Biochemist: The target is a toxin from an unclassified Sphingomonas, or possibly one domain of it: MSLELKFAKRAEDDLQQIWRYSAIEWGVEQADAYITGMRARCMLLCDNPALGPERFYGRRALRRWPAGSHILYYRIEGRRVRVVRILHSAMDPRRHLS

The starting binder is a nanobody, numbered sequentially along its chain: QVQLVESGGGLVQPGGSLRLSCAASGFTLSLFGMGWFRQDPGKEREFVAALSSLDGSPAYADSVKGRFTISRDNAKNTLYLQMNNPKPEDTAVYYCARGFGWSITFSEDKVYYWGQGTQVTVSS

Structure prediction before any mutation:
């Protein structure tokens, strides 16, 4: 039984910036393919929400799950998975989570 | 190559109906946020309706709620706008639009691809 997928506004902004960057660097077809792959990784979490290990960032507990060169940061909220941020794997999450 | 081709525009009487189509090519329509905007000459484009790629839920501008219905046919890779009970103020060029990702949070600055537009004229 799959959970519902939701995005925080900041995560939607992250997704748009990732697409823009990818389109500029590698072209629209590659950007579309990358985003489609990310969607598939998100759907895995909806089927198996505990796949990503939990980490603490100050007092916040978030799960993390790799998607290409990025990490999905998310919570399980009842019957849904809420993606709160999508950050490049080289970024320090403590500086970018709020 | 991404293309959006609108069709089905024309002249309609108030209280009638008209269905707009947007044939998409170069991408799978159901994986991206899709919507309709409209524009009067000399004005900015105005949001009409959008369809979420995540759960298929629609969103509408207040001015069209209850009268217009957005839908899609995934097998035909086509987006629709069913316009029931149109009013003269619905006269505009209607544009099919695709955003950057699979979200339905649409504003004009989040649209990456536009169709060429199709004219709808509601007689007064």
């Amino acid at each position: 039984m799959s959970l519902e997928l939701k995005f925080a506004k900041r995560a939607e902004d992250d997704l748009q910036q990732i697409w823009r960057y990818s389109a500029i660097e590698w072209g629209v077809e590659q950007a579309d393919a990358y985003i489609t792959g990310m969607r598939a990784r998100c759907m895995l979490l909806c089927d198996n929400p505990a796949l990503g290990p939990e980490r603490f960032y100050g007092r916040r507990a978030l799960r993390r799950w790799p998607a290409g060169s990025h990490i999905l940061y998310y919570r399980i909220e009842g019957r849904r998975v809420r993606v709160v941020r999508i950050l490049h794997s080289a970024m320090d999450p403590r500086r970018h989570l709020s | 190559q991404v293309q959006l081709v609108e069709s089905g525009g024309g002249l309609v009487q108030p209280g009638g109906s008209l269905r707009l189509s947007c044939a998409a090519s170069g991408f799978t329509l159901s994986l991206f946020g899709m919507g309709w905007f409209r524009q009067d000459p000399g004005k900015e484009r105005e949001f009409v309706a959008a369809l979420s790629s995540l759960d298929g839920s629609p969103a509408y501008a207040d001015s069209v709620k209850g009268r217009f219905t957005i839908s899609r046919d995934n097998a035909k890779n086509t987006l629709y706008l069913q316009m029931n009970n149109p009013k003269p103020e619905d006269t505009a060029v209607y544009y099919c639009a695709r955003g950057f990702g699979w979200s339905i949070t649409f504003s004009e600055d989040k649209v990456y691809y536009w169709g060429q537009g199709t004219q709808v004229t509601v007689s007064s």

How does it sit?

Structural biologist: All structures and binding outcomes here come from computation, not measurement. CDR3 makes most of the contact. Its Trp102 lies against the target's Phe7, Leu15, Ile35, Met38 and Arg39, while its Phe100 and Tyr112 meet the target's Trp19. In CDR2, Ser53 hydrogen-bonds through its backbone to target Arg39, and Asp55 sits near target Glu4, a like charge.

Biochemist: Is the D55R+W102F version a better binder than the starting design?

Structural biologist: Yes, it's predicted to be better, and becomes the running best. In CDR2, Arg55 removes the like-charge pairing, forms a salt bridge with target Asp47 and touches target Ser2, Leu5 and Met43. In CDR3, the smaller Phe102 keeps tryptophan's partners and adds target Cys42. Either swap could be responsible.

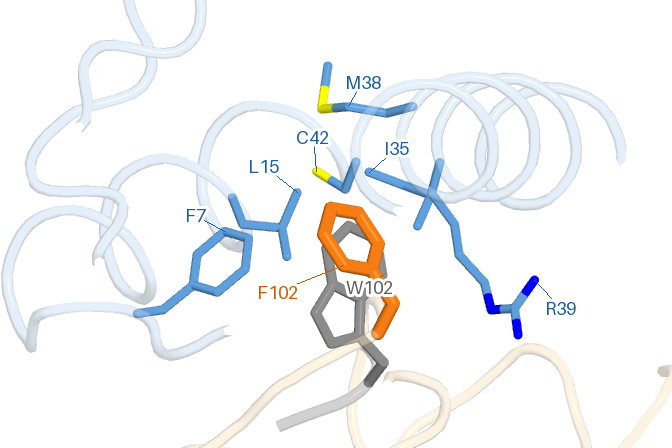
W102F beside target Phe7, Leu15, Ile35 and Arg39, with the old side chain gray, the new orange and target residues blue. Each close-up shows one of several predicted models, with close polar atoms joined by dashes; the text goes by what most predictions agree on, which may be fewer bonds.

Biochemist: Does F100M+T105I, both in CDR3, reduce affinity?

Structural biologist: No, predicted affinity increases, so both swaps carry forward. Flexible Met100 keeps phenylalanine's contacts with target Gln16 and Trp19 and also reaches Arg20. Ile105 gives up threonine's hold on target Glu12 and finds no steady partner. These contacts don't clearly explain the gain.

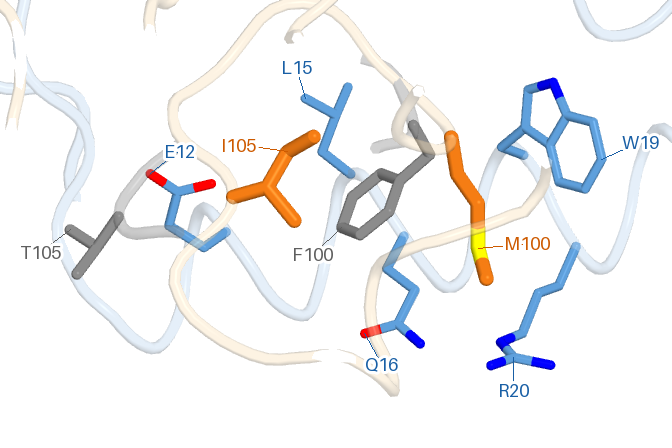
F100M+T105I with target Glu12, Gln16, Trp19 and Arg20.

Biochemist: Is the R55T+I104Y variant a stronger binder?

Structural biologist: No, it's expected to bind about as well, so the running best stays. Thr55 loses the salt bridge and only grazes target Glu4 and Leu5. In CDR3, Ile104 hardly reaches target Glu12, and Tyr104 has no lasting contact. The bridge appears dispensable.

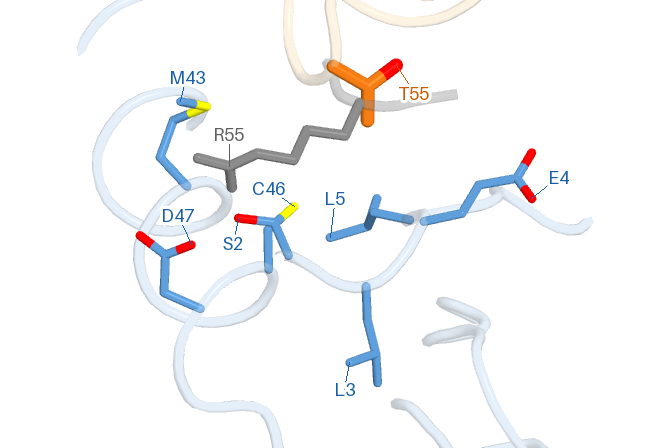
R55T with target Glu4, Leu5, Met43 and Asp47.

Biochemist: Gain, loss or no change from S53Y?

Structural biologist: A predicted loss. The binder's Ser53 nestles against target Arg39 and hydrogen-bonds to it. Tyrosine abandons that for target Leu5 and Phe7, and some CDR3 contacts disappear too. I infer that the ring is too bulky for serine's place.

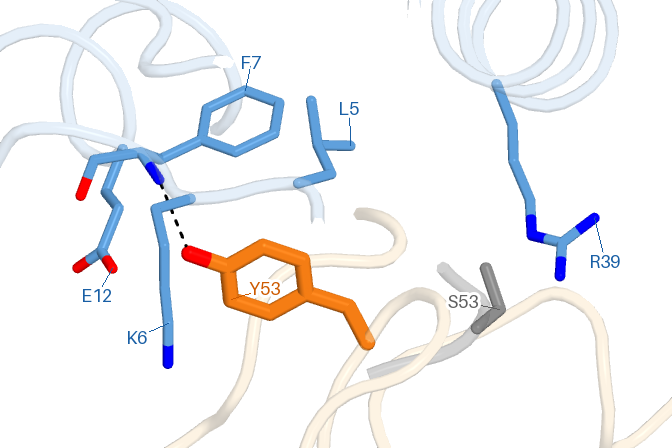
S53Y with target Leu5, Phe7 and Arg39.

Biochemist: Does S53L+S103L bind better than the running best?

Structural biologist: No, it's modelled as a poorer binder. Leu53 retains only the backbone hydrogen bond to target Arg39. In CDR3, Leu103 rests against target Phe7, Glu12 and Leu15 but loses serine's hydrogen bond to Glu12. Greasy contact may not repay the lost polar bonds, though the swaps can't be separated.

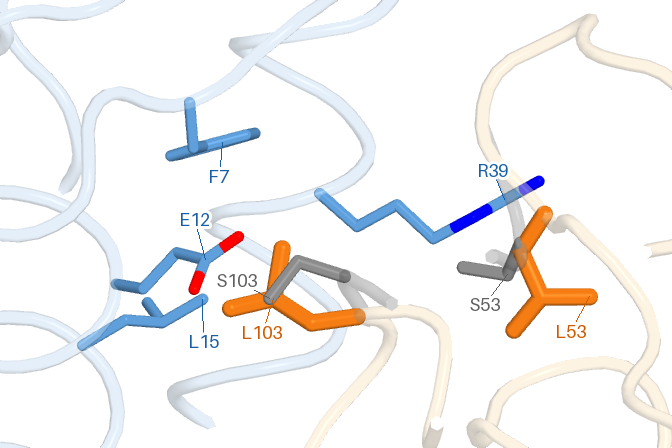
S53L+S103L with target Phe7, Glu12, Leu15 and Arg39.

Biochemist: Does S30G+R55V lower affinity?

Structural biologist: No, computed affinity seems steady, and neither swap is kept. Position 30, in CDR1, only brushes target Arg39 either way. Val55 trades the salt bridge for contact along target Ser2, Leu3 and Glu4. If the first trial's gain came from position 55, removing aspartate probably mattered more than adding arginine.

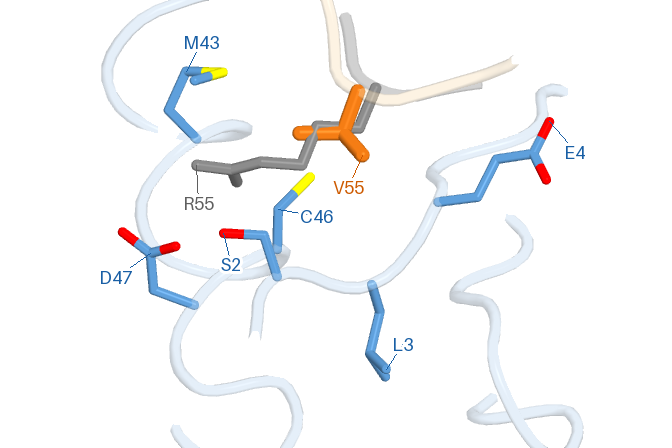
R55V with target Ser2, Leu3, Glu4 and Asp47.

Biochemist: Is L54Y+M100I stronger?

Structural biologist: No, it's predicted to be weaker. In CDR2, Tyr54 meets target Leu5, Phe7 and Met43 just as leucine does, and Ile100 keeps methionine's partners. The binder's Asp109 and Lys110 lose their hydrogen bonds to target Gln16. The new shapes may unsettle the loops, but the contacts don't single out either swap.

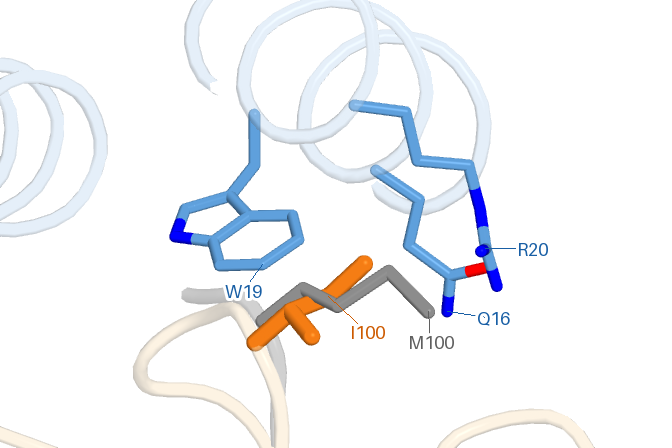
M100I with target Gln16, Trp19 and Arg20.

Biochemist: Y112N, in CDR3: gain, loss or no change?

Structural biologist: A predicted gain, making this the running best. Tyr112 lies against target Trp19 and Val28, whereas Asn112 hydrogen-bonds to target Gln16, and the pose shifts. The binder's framework Val2 and CDR1 Phe27 now cover Trp19, and its Thr28 bonds to target Asp32, although some earlier CDR1 and CDR2 contacts go. The smaller, polar side chain seems to allow a better seating.

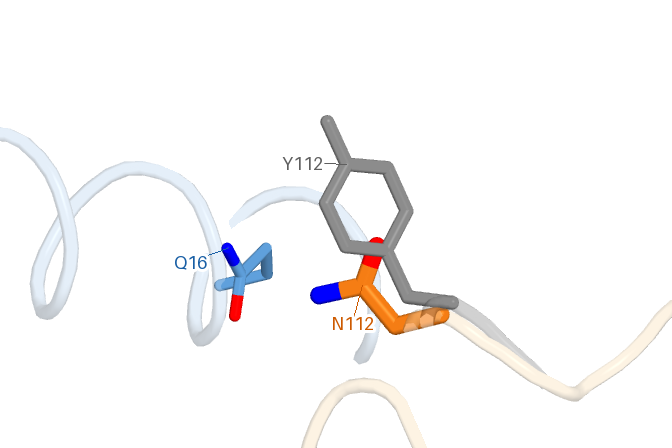
Y112N with target Gln16, the old binder laid onto the new pose.

Biochemist: Is D109E+K110N, also in CDR3, a better binder?

Structural biologist: No, it's expected to be poorer. In the current pose, Asp109 has no steady partner and Lys110 only skims target Lys9. Glu109 gains a salt bridge to Lys9, and Asn110 a hydrogen bond to target Gln16. However, the binder shifts and its Val2, Phe27 and Thr28 lose their holds, which may outweigh the new bonds.

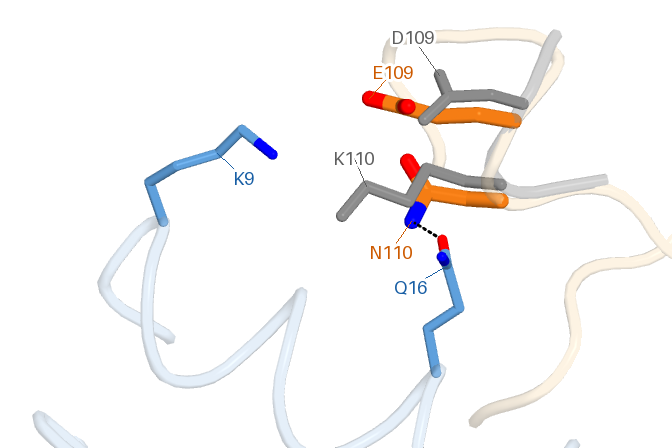
D109E+K110N with target Lys9 and Gln16, the old binder laid onto the new pose.

Biochemist: Does L54I+I104D reduce affinity?

Structural biologist: No, modelled affinity holds steady, and the running best is unchanged. Ile54 keeps leucine's contacts with target Leu5 and Arg39 but lets go of Met43. The binder's position 104 has no steady partner before or after, which probably explains why it tolerates a charge.

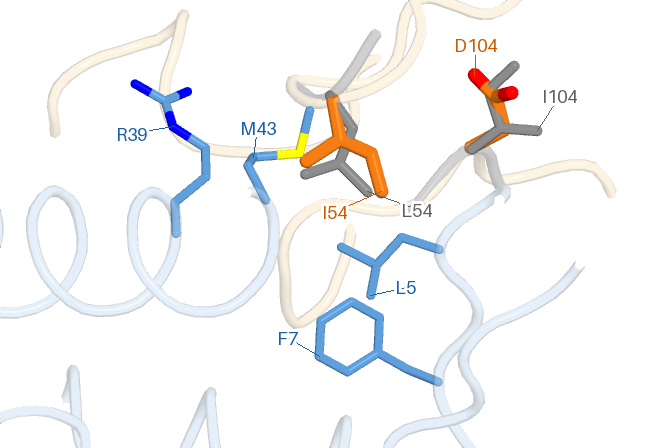
L54I+I104D with target Leu5, Phe7, Arg39 and Met43.

Biochemist: Is S53D+I104D a stronger binder?

Structural biologist: No, it's predicted to be far weaker. Asp53 replaces the backbone hydrogen bond to target Arg39 with a salt bridge, but the pose shifts and target Trp19 loses the binder's Val2 and Phe27. Asp104 again lacks a partner and seemed harmless in the previous trial, so suspicion falls on Asp53. Even a complementary charge may cost more than it earns if it moves the binder.

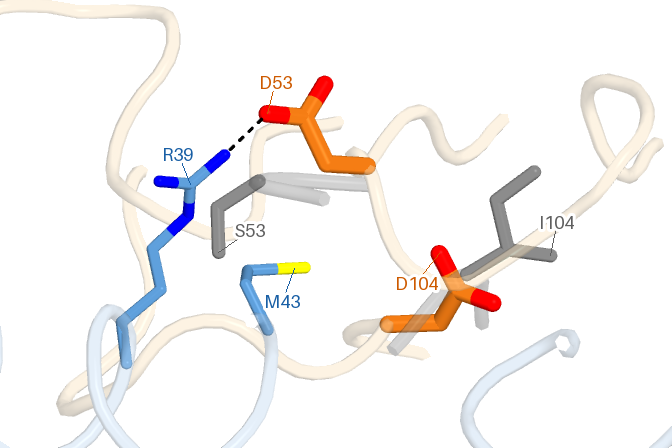
S53D+I104D with target Arg39 and Met43.

Biochemist: Gain, loss or no change from D109E alone?

Structural biologist: No change is predicted, so it isn't kept. Neither acid holds the target steadily, though the binder's Met100 slips off target Glu12. That points to K110N, alone or through the pairing, as the cause of the earlier loss.

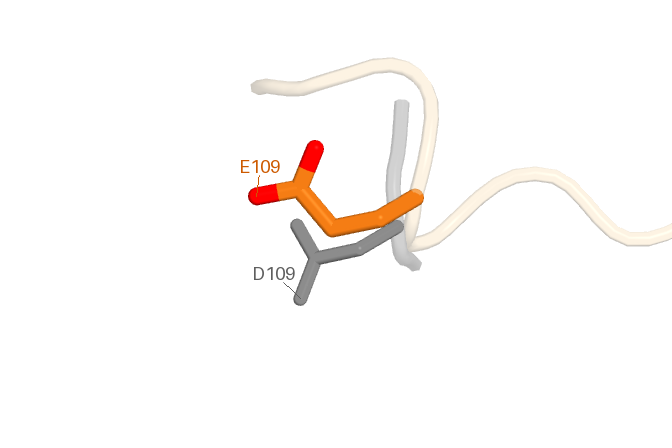
D109E, with no target residue close enough to draw.

Biochemist: Does F102P make a better binder than the running best?

Structural biologist: No, a far poorer one by prediction. The binder's Phe102 sits among target Phe7, Leu15, Ile35 and Arg39. With proline, the binder can't be placed with any confidence, so there are no new contacts to read. Proline removes the aromatic ring and constrains the backbone, and either could undo this anchor.

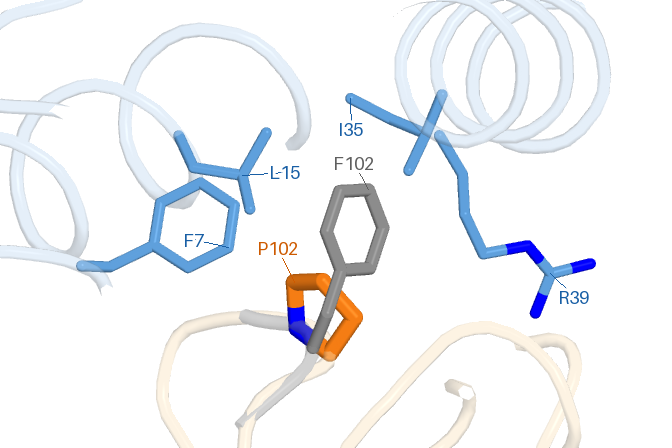
F102P with target Phe7, Leu15, Ile35 and Arg39, the variant laid onto the earlier design's pose.

Biochemist: Does G101I+K110R, both in CDR3, lower affinity?

Structural biologist: Yes, computed affinity falls sharply. Gly101 scarcely meets target Leu15, while Ile101 presses against target Leu15, Trp19 and Ile35. Arg110 gains a salt bridge to target Glu12. But the binder's Val2 and Phe27 leave Trp19, and its Arg98 loses target Gln16. Isoleucine may crowd the interface, though neither swap is isolated.

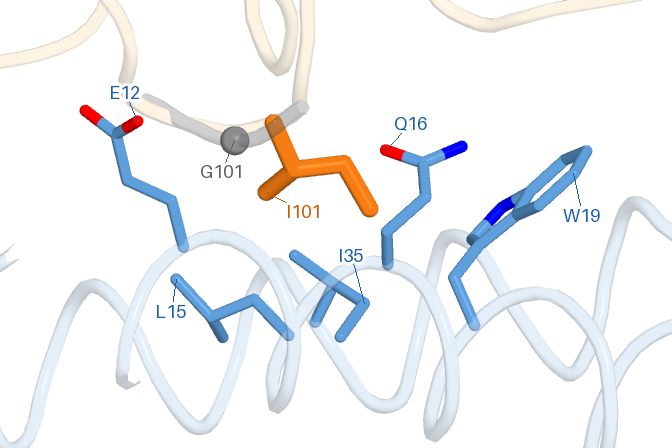
G101I with target Leu15, Gln16, Trp19 and Ile35.

Biochemist: Is L54D+G101N stronger?

Structural biologist: No, it's expected to be weaker. Asp54 keeps target Leu5 but loses Arg39 and Met43, and Asn101 adds contact with target Leu15 and Ile35. The pose shifts, again pulling the binder's Val2 and Phe27 off target Trp19. A charge on an oily patch could be the cause, and so could a side chain in place of glycine.

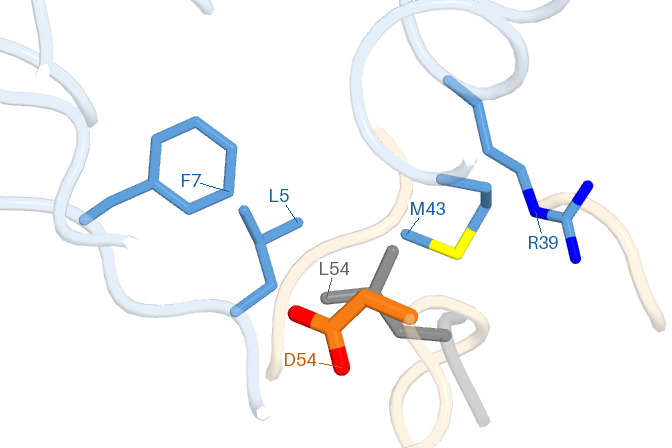
L54D with target Leu5, Phe7, Arg39 and Met43.

Biochemist: Gain, loss or no change from G26P+R98V?

Structural biologist: A large predicted loss. In CDR1, Pro26 rests on target Val28, which glycine only grazes. In CDR3, Val98 drops arginine's hydrogen bond to target Gln16, and the binder's Met100 and Ser103 lose target Glu12. Lost polar anchoring or a stiffened CDR1 could each contribute.

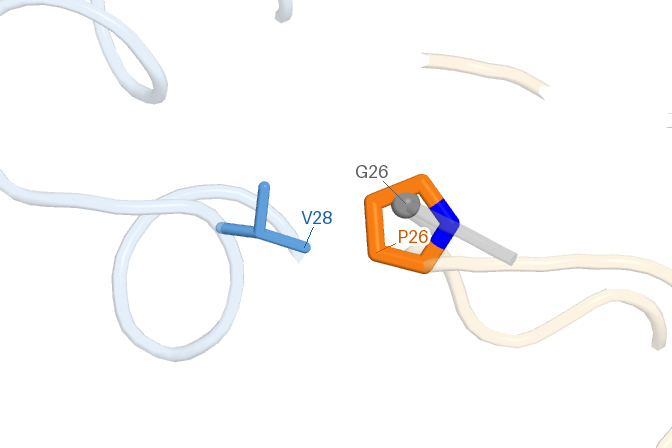
G26P with target Val28.

Biochemist: Which design is best overall?

Structural biologist: The one carrying D55R+F100M+W102F+T105I+Y112N. It is predicted to bind far better than the start, with a confidently modelled interface.

Its sequence is: QVQLVESGGGLVQPGGSLRLSCAASGFTLSLFGMGWFRQDPGKEREFVAALSSLRGSPAYADSVKGRFTISRDNAKNTLYLQMNNPKPEDTAVYYCARGMGFSIIFSEDKVNYWGQGTQVTVSS

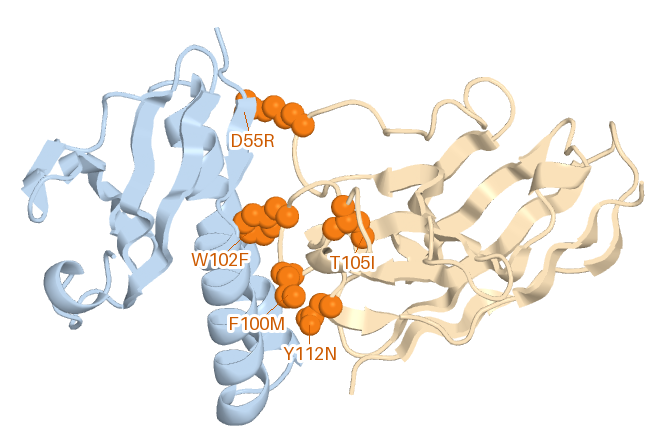
The whole final complex, target pale blue and binder pale orange, with side chains that differ from the start as orange spheres.

Biochemist: What does this target want from a binder?

Structural biologist: The predictions favor an aromatic anchor at binder position 102, against the target's strand residue Phe7 and helical Leu15, Ile35 and Arg39. They favor polar partners for the target's helices: Asn112 and Arg98 for Gln16, Ser103 for Glu12, Thr28 for Asp32, and a small Ser53 for Arg39. Target Trp19 is best covered by the binder's Val2, Phe27 and Phe32. Binder position 54 suits leucine or isoleucine, and 100 suits methionine. Position 55 accepts arginine, threonine or valine, and 104 is permissive.

The predictions argue against proline at 102 and bulk or an acid at 53. Less certainly, because those swaps came in pairs, they disfavor an acid at 54 or 55 and replacing Gly26, Arg98, Gly101 or Lys110. Above all, they favor preserving the pose over adding a salt bridge or extra packing that disturbs it.